# A helical minibinder against a Celeribacter polymer-forming protein

The site on this polymer-forming protein from Celeribacter posed a problem of mixed chemistry. Its strands and loops were rich in glycine, which offers a partner little besides backbone, and its hydrophobic side chains lay among polar and charged groups that are costly to bury unpaired.

Target sequence: MINLRRVMDEDRVFSESGSYDGLIARDAVVQEGVELRLQGVVGGNLVVKRGALVYLDATVGGAIRNEGGRILPVRVLEAPFLESA

Starting binder, 82 residues: SEEELLKEVLKFFESFPSMDPERLLKALEGMDRFLKRNPKISSSIRRKILSVIREHLPKVKNGEGRYKNFEKEFEELEKAVE

Predicted structure:
């Protein structure tokens, strides 16, 4: 068992695909193969592991470290006009 | 959890004096949007967050370099939690 660095409550690790909207004062790590829509704030680095896919809509204060994944912008409409008929 | 939210807020405020102005602005705007989208945070946690914000308002109004330009952003955070 390799436990070289225990993930502490300082870092946020995403091991499941989904969405997250929140405050992360330190680093955020997106594990291998995870698909994540990320909103909010990451105070530290954003680390994207191999095969991960991040739709990034969060402010990242530190470095964005892409370790073999993909980081894409969120193409969500920001102007919600009424479309009622 | 709400306890984790408070811990993250505290960590952000501890980091604010050392952030570049662009990073600080983005953090404040992000926190403001997050707090506004989450109005159901318990009153106990909300009061603690509010207390943290209010501890920093005098520093902002006293015009220490980086804080001087963020008075409105800190006031918006205060309103988002009140």
């Amino acid at each position: 068992m390799i436990n070289l660095r225990r993930v502490m409550d300082e870092d946020r690790v995403f091991s499941e695909s989904g969405s997250y909207d929140g405050l992360i004062a330190r680093d955020a790590v997106v594990q291998e193969g995870v698909e994540l829509r990320l909103q909010g704030v990451v105070g530290g680095n954003l680390v994207v592991k191999r095969g991960a896919l991040v739709y990034l809509d969060a402010t990242v204060g530190g470095a964005i470290r892409n370790e073999g994944g993909r980081i894409l912008p969120v193409r969500v409409l920001e102007a919600p006009f009424l479309e009622s008929a | 959890s709400e306890e984790e939210l408070l811990k993250e807020v505290l960590k952000f405020f501890e980091s604010f004096p050392s952030m570049d102005p662009e990073r600080l602005l983005k953090a404040l705007e992000g926190m403001d949007r997050f707090l506004k989208r989450n109005p159901k945070i318990s009153s106990s946690i909300r009061r603690k967050i509010l207390s943290v914000i209010r501890e920093h308002l005098p520093k902002v109004k006293n015009g220490e370099g980086r804080y001087k330009n963020f008075e409105k952003e800190f006031e918006e955070l205060e309103k988002a939690v009140e």

All structures and binding outcomes here were predictions from modeled complexes, not measurements.

At the start, binder helix 1 laid L5, E8, K11 and F12 along target residues L23 to A25, with F12 also reaching target V41 and G43. Binder helix 2 ran from R23, beside target G43 and G61, to F34 and R37, beside target D21. Each trial made one or more replacements in the parent sequence, the best binder up to that point, and was compared with it.

## Around the target's D21 strand

In trial 1, N38->H made for a better predicted binder. The asparagine, in the binder loop after helix 2, had made no lasting contact, whereas histidine hydrogen-bonded to target D21. Its slightly longer reach probably brought a donor within range of the carboxylate. Binder K26 also gained packing against target G61. H38 was carried forward.

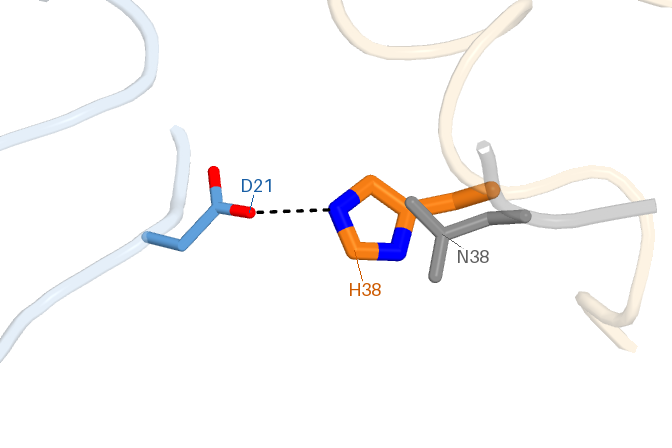
N38->H beside target D21, with the old side chain gray, the new one orange and the target's residues blue. Only one of the repeated predictions is pictured each time, with dashes for its possible hydrogen bonds; a bond that most other predictions lack is treated as absent in the text.

With F34->I in trial 2, the parent sequence remained by far the better predicted binder. The phenylalanine on helix 2 had covered target D21, G22 and L23, and the variant could not be placed reliably on the target. A flat ring can lie close over a glycine-containing strand, a fit that the shorter, branched isoleucine probably could not reproduce.

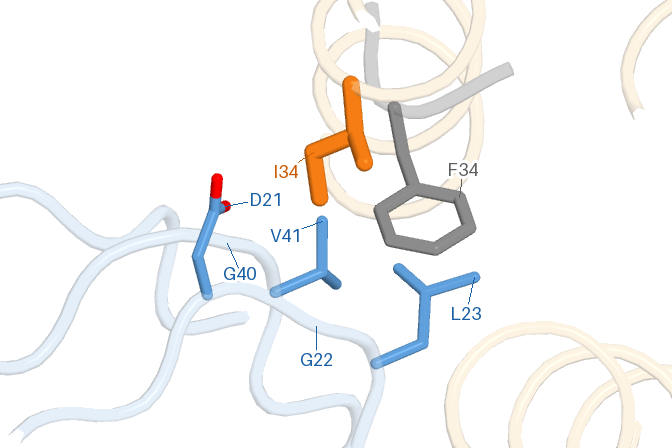
F34->I with target D21, G22, L23, G40 and V41.

## Both helices, from target L23 to the glycine loops

Under F12->Y + K26->F + H38->R in trial 3, predicted affinity fell sharply. Binder F12 had rested on target I24, A25, V41 and G43, binder K26 had met target G61, and binder H38 had bonded to target D21. No dependable complex emerged. A buried hydroxyl, a new bulky ring or a disturbed hydrogen bond could each have contributed, and the trial did not separate them.

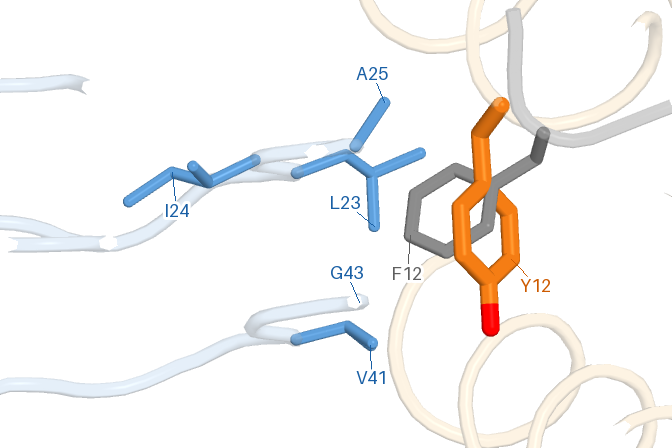
F12->Y, overlaid on the parent's pose, with target L23, I24, A25, V41 and G43.

The computed verdict on trial 4, E8->I, was greatly reduced binding. This helix 1 glutamate had done two jobs, leaning on target L23 and hydrogen-bonding to the backbone of target A25. The variant's position on the target was uncertain. Isoleucine could offer only the nonpolar contact, which suggested that the polar tip mattered.

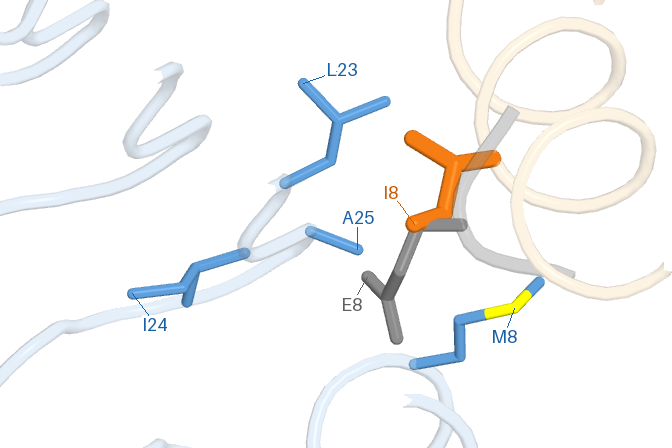
E8->I with target M8, L23, I24 and A25.

Trial 5 gave reason to expect that K7->D + R23->S + H38->N made binding much weaker. Binder R23 had bonded to the backbone of target G43 and lain against target G61; serine bonded to the G61 backbone instead. Binder N38 only grazed target D21, and binder position 7 had no stable contact either way. Undoing trial 1 probably cost something, but each replacement's share remained unknown.

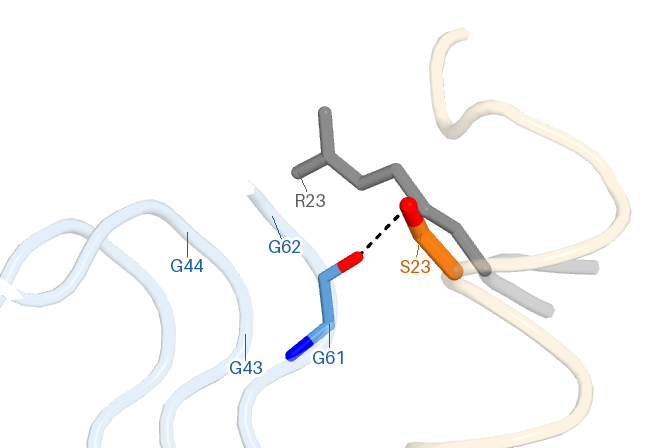
R23->S with target G43, G44, G61 and G62.

In trial 6, L5->R made for a far worse modeled binder. The leucine, early in helix 1, had sat against target L23, while arginine hydrogen-bonded to the backbone of target D21. The binder shifted, its E8 losing target L23 and A25 and its K11 losing target A25. The new bond apparently did not make up for displacing the helix.

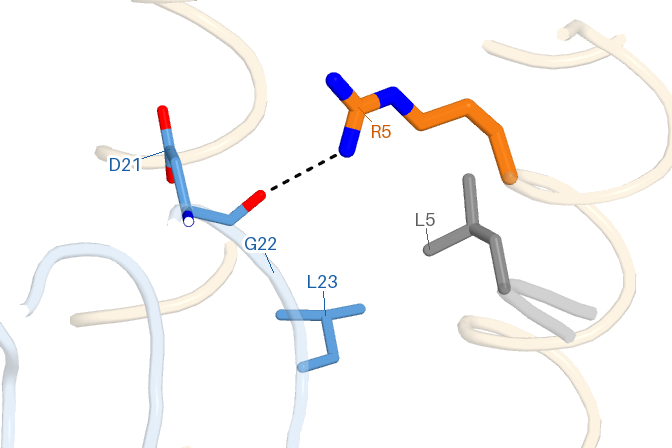
L5->R with target D21, G22 and L23.

Trial 7, L5->F, left the parent sequence far ahead in predicted binding. Phenylalanine preserved the hydrophobic character of the residue facing target L23, yet yielded no convincing bound arrangement. Together with the arginine result, this suggested that the position depended on leucine's size and shape as well as its lack of polarity.

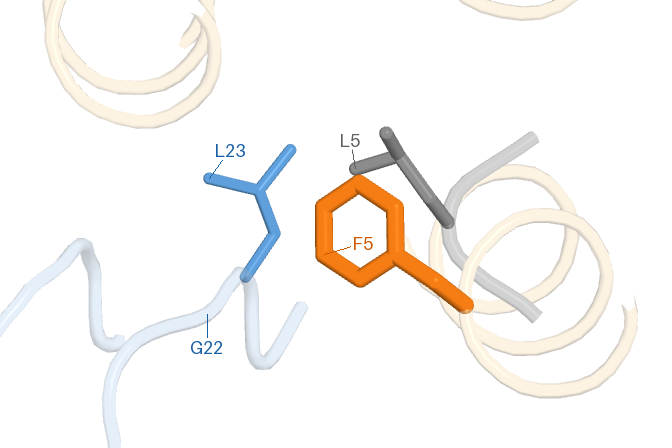
L5->F, overlaid on the parent's pose, with target G22 and L23.

After R23->L in trial 8, expected affinity dropped steeply. The helix 2 arginine had combined a hydrogen bond to the target G43 backbone with packing against target G61, and the variant found no well-defined place to bind. A glycine-rich loop exposes backbone polar groups, and leucine's inability to pair with them was a likely cause.

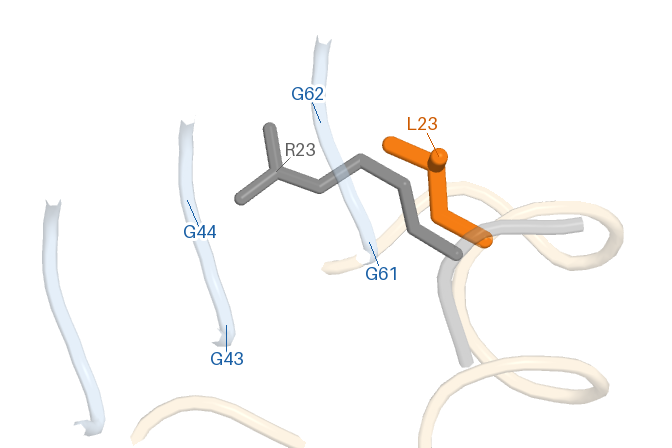
R23->L, overlaid on the parent's pose, with target G43, G44, G61 and G62.

## The surface around target V41 and its rim

For G30->V in trial 9, the modeled verdict was much poorer binding. The glycine, midway along helix 2, had only brushed target V41 and T59, but with valine no reliable complex formed. Although glycine usually destabilizes a helix, here its lack of a side chain may have let the helix approach the target closely.

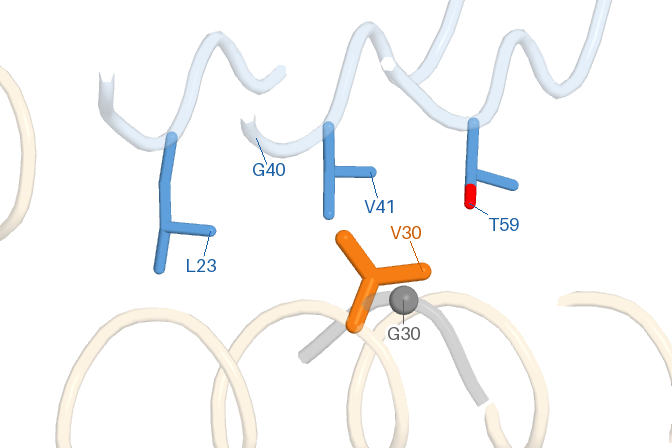
G30->V, overlaid on the parent's pose, with target L23, G40, V41 and T59.

In trial 10, R37->M was expected to weaken binding greatly. The arginine at the end of helix 2 had formed a salt bridge with target D21, and the variant could not be positioned with confidence. Methionine is also long and flexible, so the missing charge and hydrogen-bond donors were the likelier explanation.

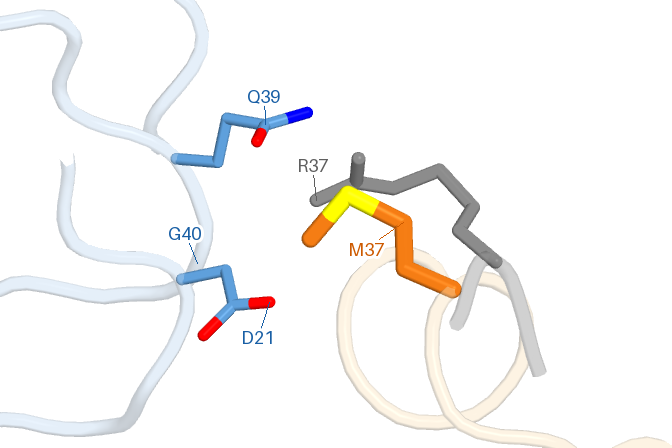
R37->M with target D21, Q39 and G40.

F12->Q, in trial 11, made for a much worse predicted binder. The helix 1 ring had spanned target I24, A25, V41 and G43, whereas the glutamine variant had no settled binding mode. That largely nonpolar patch probably offered an amide too little in return for the water it would have to shed.

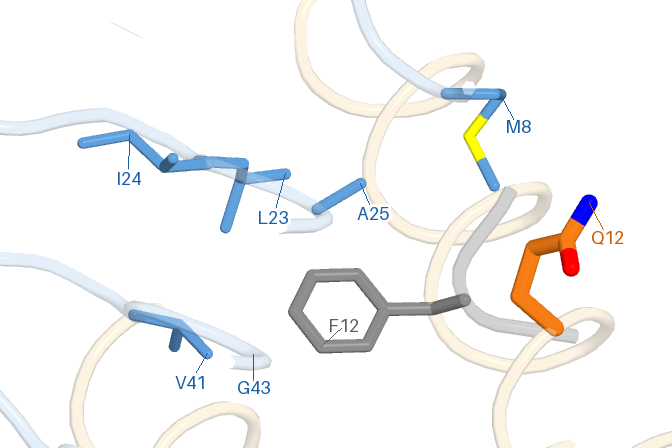
F12->Q with target M8, L23, I24, A25, V41 and G43.

With G30->Q in trial 12, the parent sequence was predicted to remain much the better binder. Glycine's glancing contact with target V41 and T59 gave way to an uncertain placement of the whole binder. Glutamine is polar and suits helices better than valine does, so bulk looked like the problem the two shared.

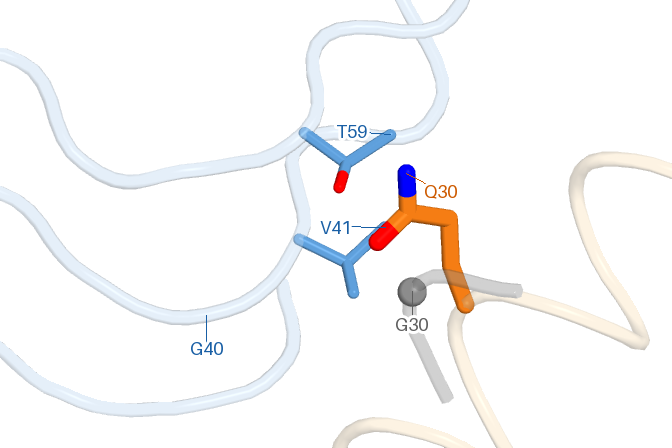
G30->Q, overlaid on the parent's pose, with target G40, V41 and T59.

Under G30->L in trial 13, computed affinity decreased sharply. Leucine favors helices and might have complemented target V41, which glycine had scarcely touched, but again no credible complex appeared. The similar fate of valine, glutamine and leucine pointed to a lack of room between helix 2 and the target.

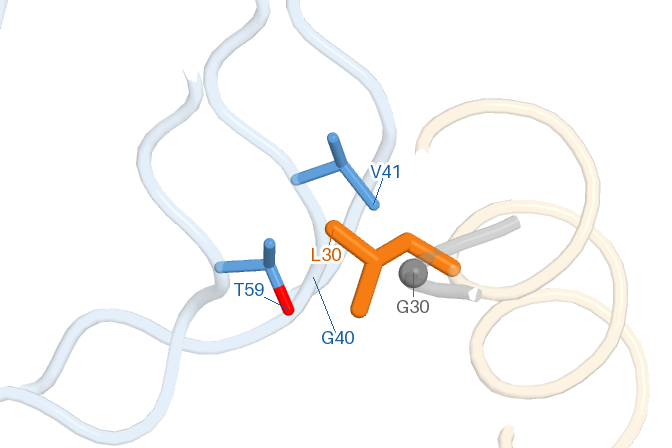
G30->L, overlaid on the parent's pose, with target G40, V41 and T59.

The predicted verdict on trial 14, R33->Q, was a large loss of binding. Neither side chain at this helix 2 position held a steady contact with the target. Elsewhere, binder K11 moved from target A25 to V7, binder M19 met target G43, and binder R23 lost its bond to that glycine's backbone. The contacts did not explain how the replacement caused this.

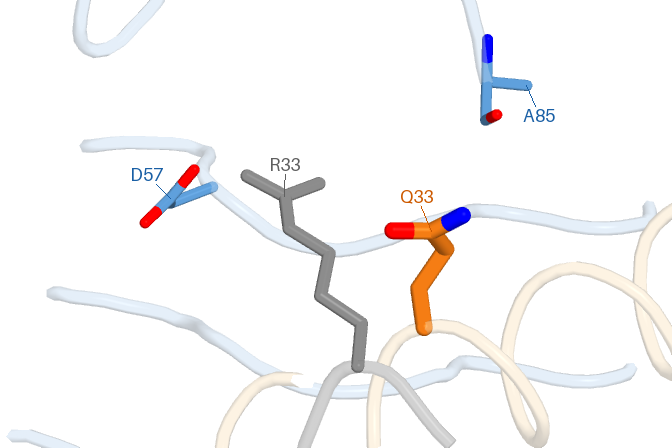
R33->Q with target D57 and A85.

Trial 15 gave reason to expect far weaker binding from K11->H. The helix 1 lysine had lain against target A25, while histidine met target L4 in a shifted complex. Binder E8 lost both its packing with target L23 and its bond to the A25 backbone. As in trial 6, the contacts of binder positions 8 and 11 disappeared together, suggesting that they jointly aligned the helix.

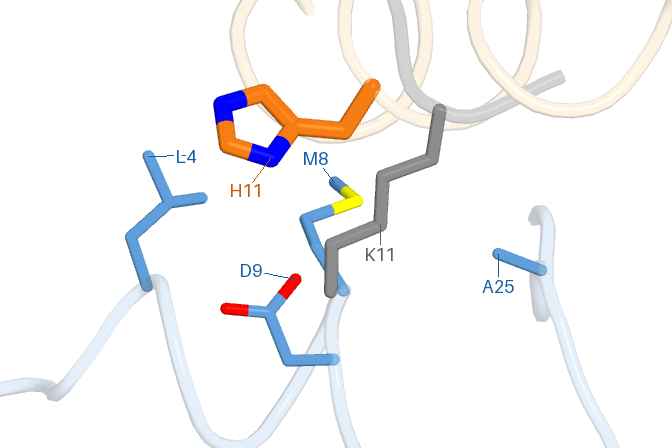
K11->H with target L4, M8, D9 and A25.

## Across the target's G22 and G43

In trial 16, F12->L + R23->Q + F34->Y made for a better predicted binder. Binder L12 packed against target L23 and A25, giving up the ring's contacts with target I24, V41 and G43. Binder Q23 kept the bond to the target G43 backbone and the contact with G61, so a neutral amide could fill arginine's role there. Binder Y34 still covered target D21 and G22, though no longer L23.

Each replacement preserved a chemical feature: hydrophobicity, a hydrogen-bond donor or an aromatic ring. The contacts did not show which produced the gain, and all three entered the parent sequence.

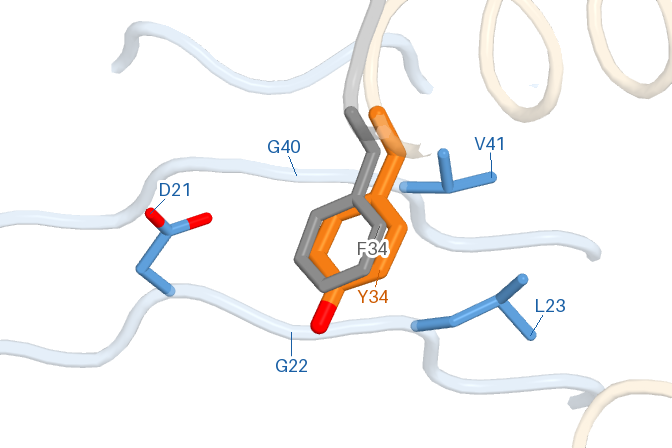
F34->Y with target D21, G22, L23, G40 and V41.

Trial 17, M19->H + G30->H + Y34->S, left the parent sequence far superior in modeled binding. Binder loop residue M19 had skimmed target G43, binder G30 had skimmed target V41 and T59, and binder Y34 had covered target D21 and G22. The variant had no trustworthy placement. Crowding at position 30 and loss of the ring both fitted earlier trials, but neither was isolated here.

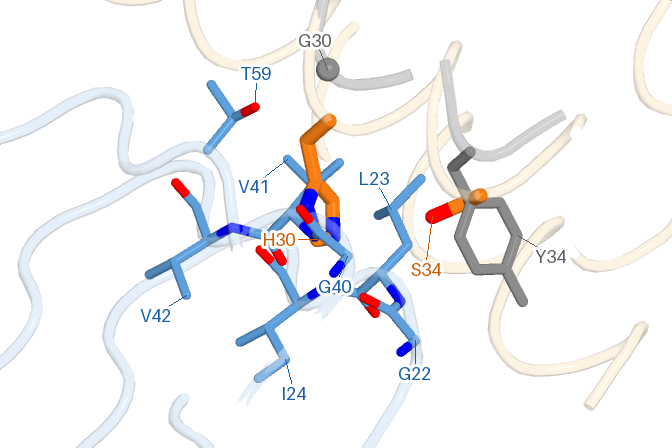
Y34->S + G30->H, overlaid on the parent's pose, with target G22, L23, I24, G40, V41, V42 and T59.

The computed verdict on Y34->L in trial 18 was greatly reduced binding. Where tyrosine had lain over target D21 and G22, leucine touched G22 and L23, and binder L5 lost its own contact with target L23. Echoing the isoleucine trial, this suggested that an aliphatic side chain was a poor substitute for a flat ring on this strand.

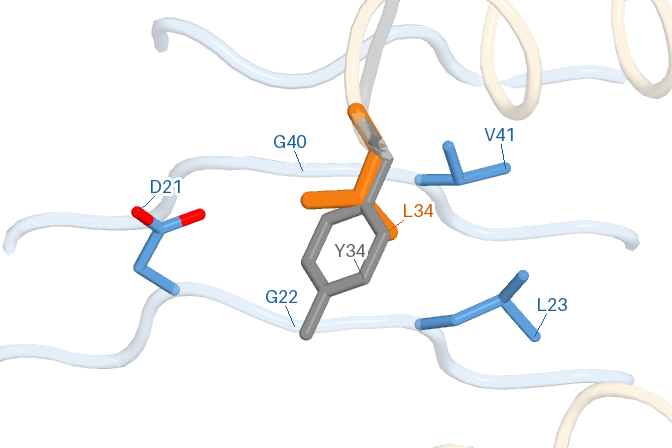
Y34->L with target D21, G22, L23, G40 and V41.

Trial 19 gave reason to expect that A27->V made binding stronger. The helix 2 alanine had made no persistent contact, whereas valine reached target G43. A modest increase in nonpolar bulk probably filled a gap above that glycine, space that seemed to be missing one turn along the binder helix at G30. V27 was kept.

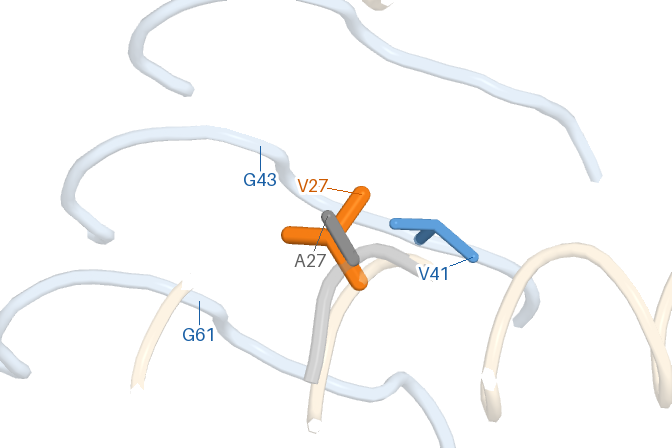
A27->V with target V41, G43 and G61.

## The whole interface

The best design carried F12->L + R23->Q + A27->V + F34->Y + N38->H and was predicted to bind far better than the starting sequence.

Its sequence: SEEELLKEVLKLFESFPSMDPEQLLKVLEGMDRYLKRHPKISSSIRRKILSVIREHLPKVKNGEGRYKNFEKEFEELEKAVE

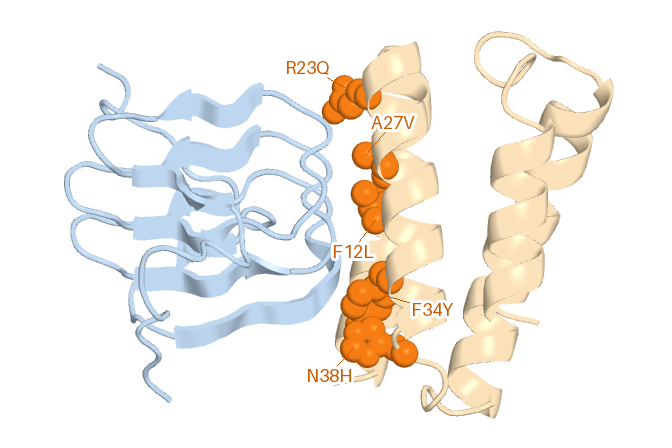
The whole final complex, with the target pale blue, the binder pale orange and side chains that differ from the start as orange spheres.

The interface was modeled with confidence. Target R26 formed a salt bridge with binder E14 and hydrogen bonds with binder S15 and the K11 backbone. Binder R33 bonded to target T59, and binder Y34 reached target L23 as well as D21 and G22. These additional contacts could not be traced to any one replacement.

On binder helix 1, the predictions favored leucine at 5 and a hydrophobic residue at 12, with E8 and K11 completing the contact along target L23 to A25. On helix 2, they favored a long hydrogen-bond donor at 23 and valine at 27 facing target G43, glycine at 30, arginine at 33 for unclear reasons, and an aromatic ring at 34 over target G22. Target D21 was best served by binder R37 and H38 together.

The predictions argued against adding bulk at binder position 30, exchanging the polar groups at 8, 23 or 37 for nonpolar ones, and putting an amide at 12 or an aliphatic side chain at 34. They also disfavored arginine or phenylalanine at 5 and histidine at 11.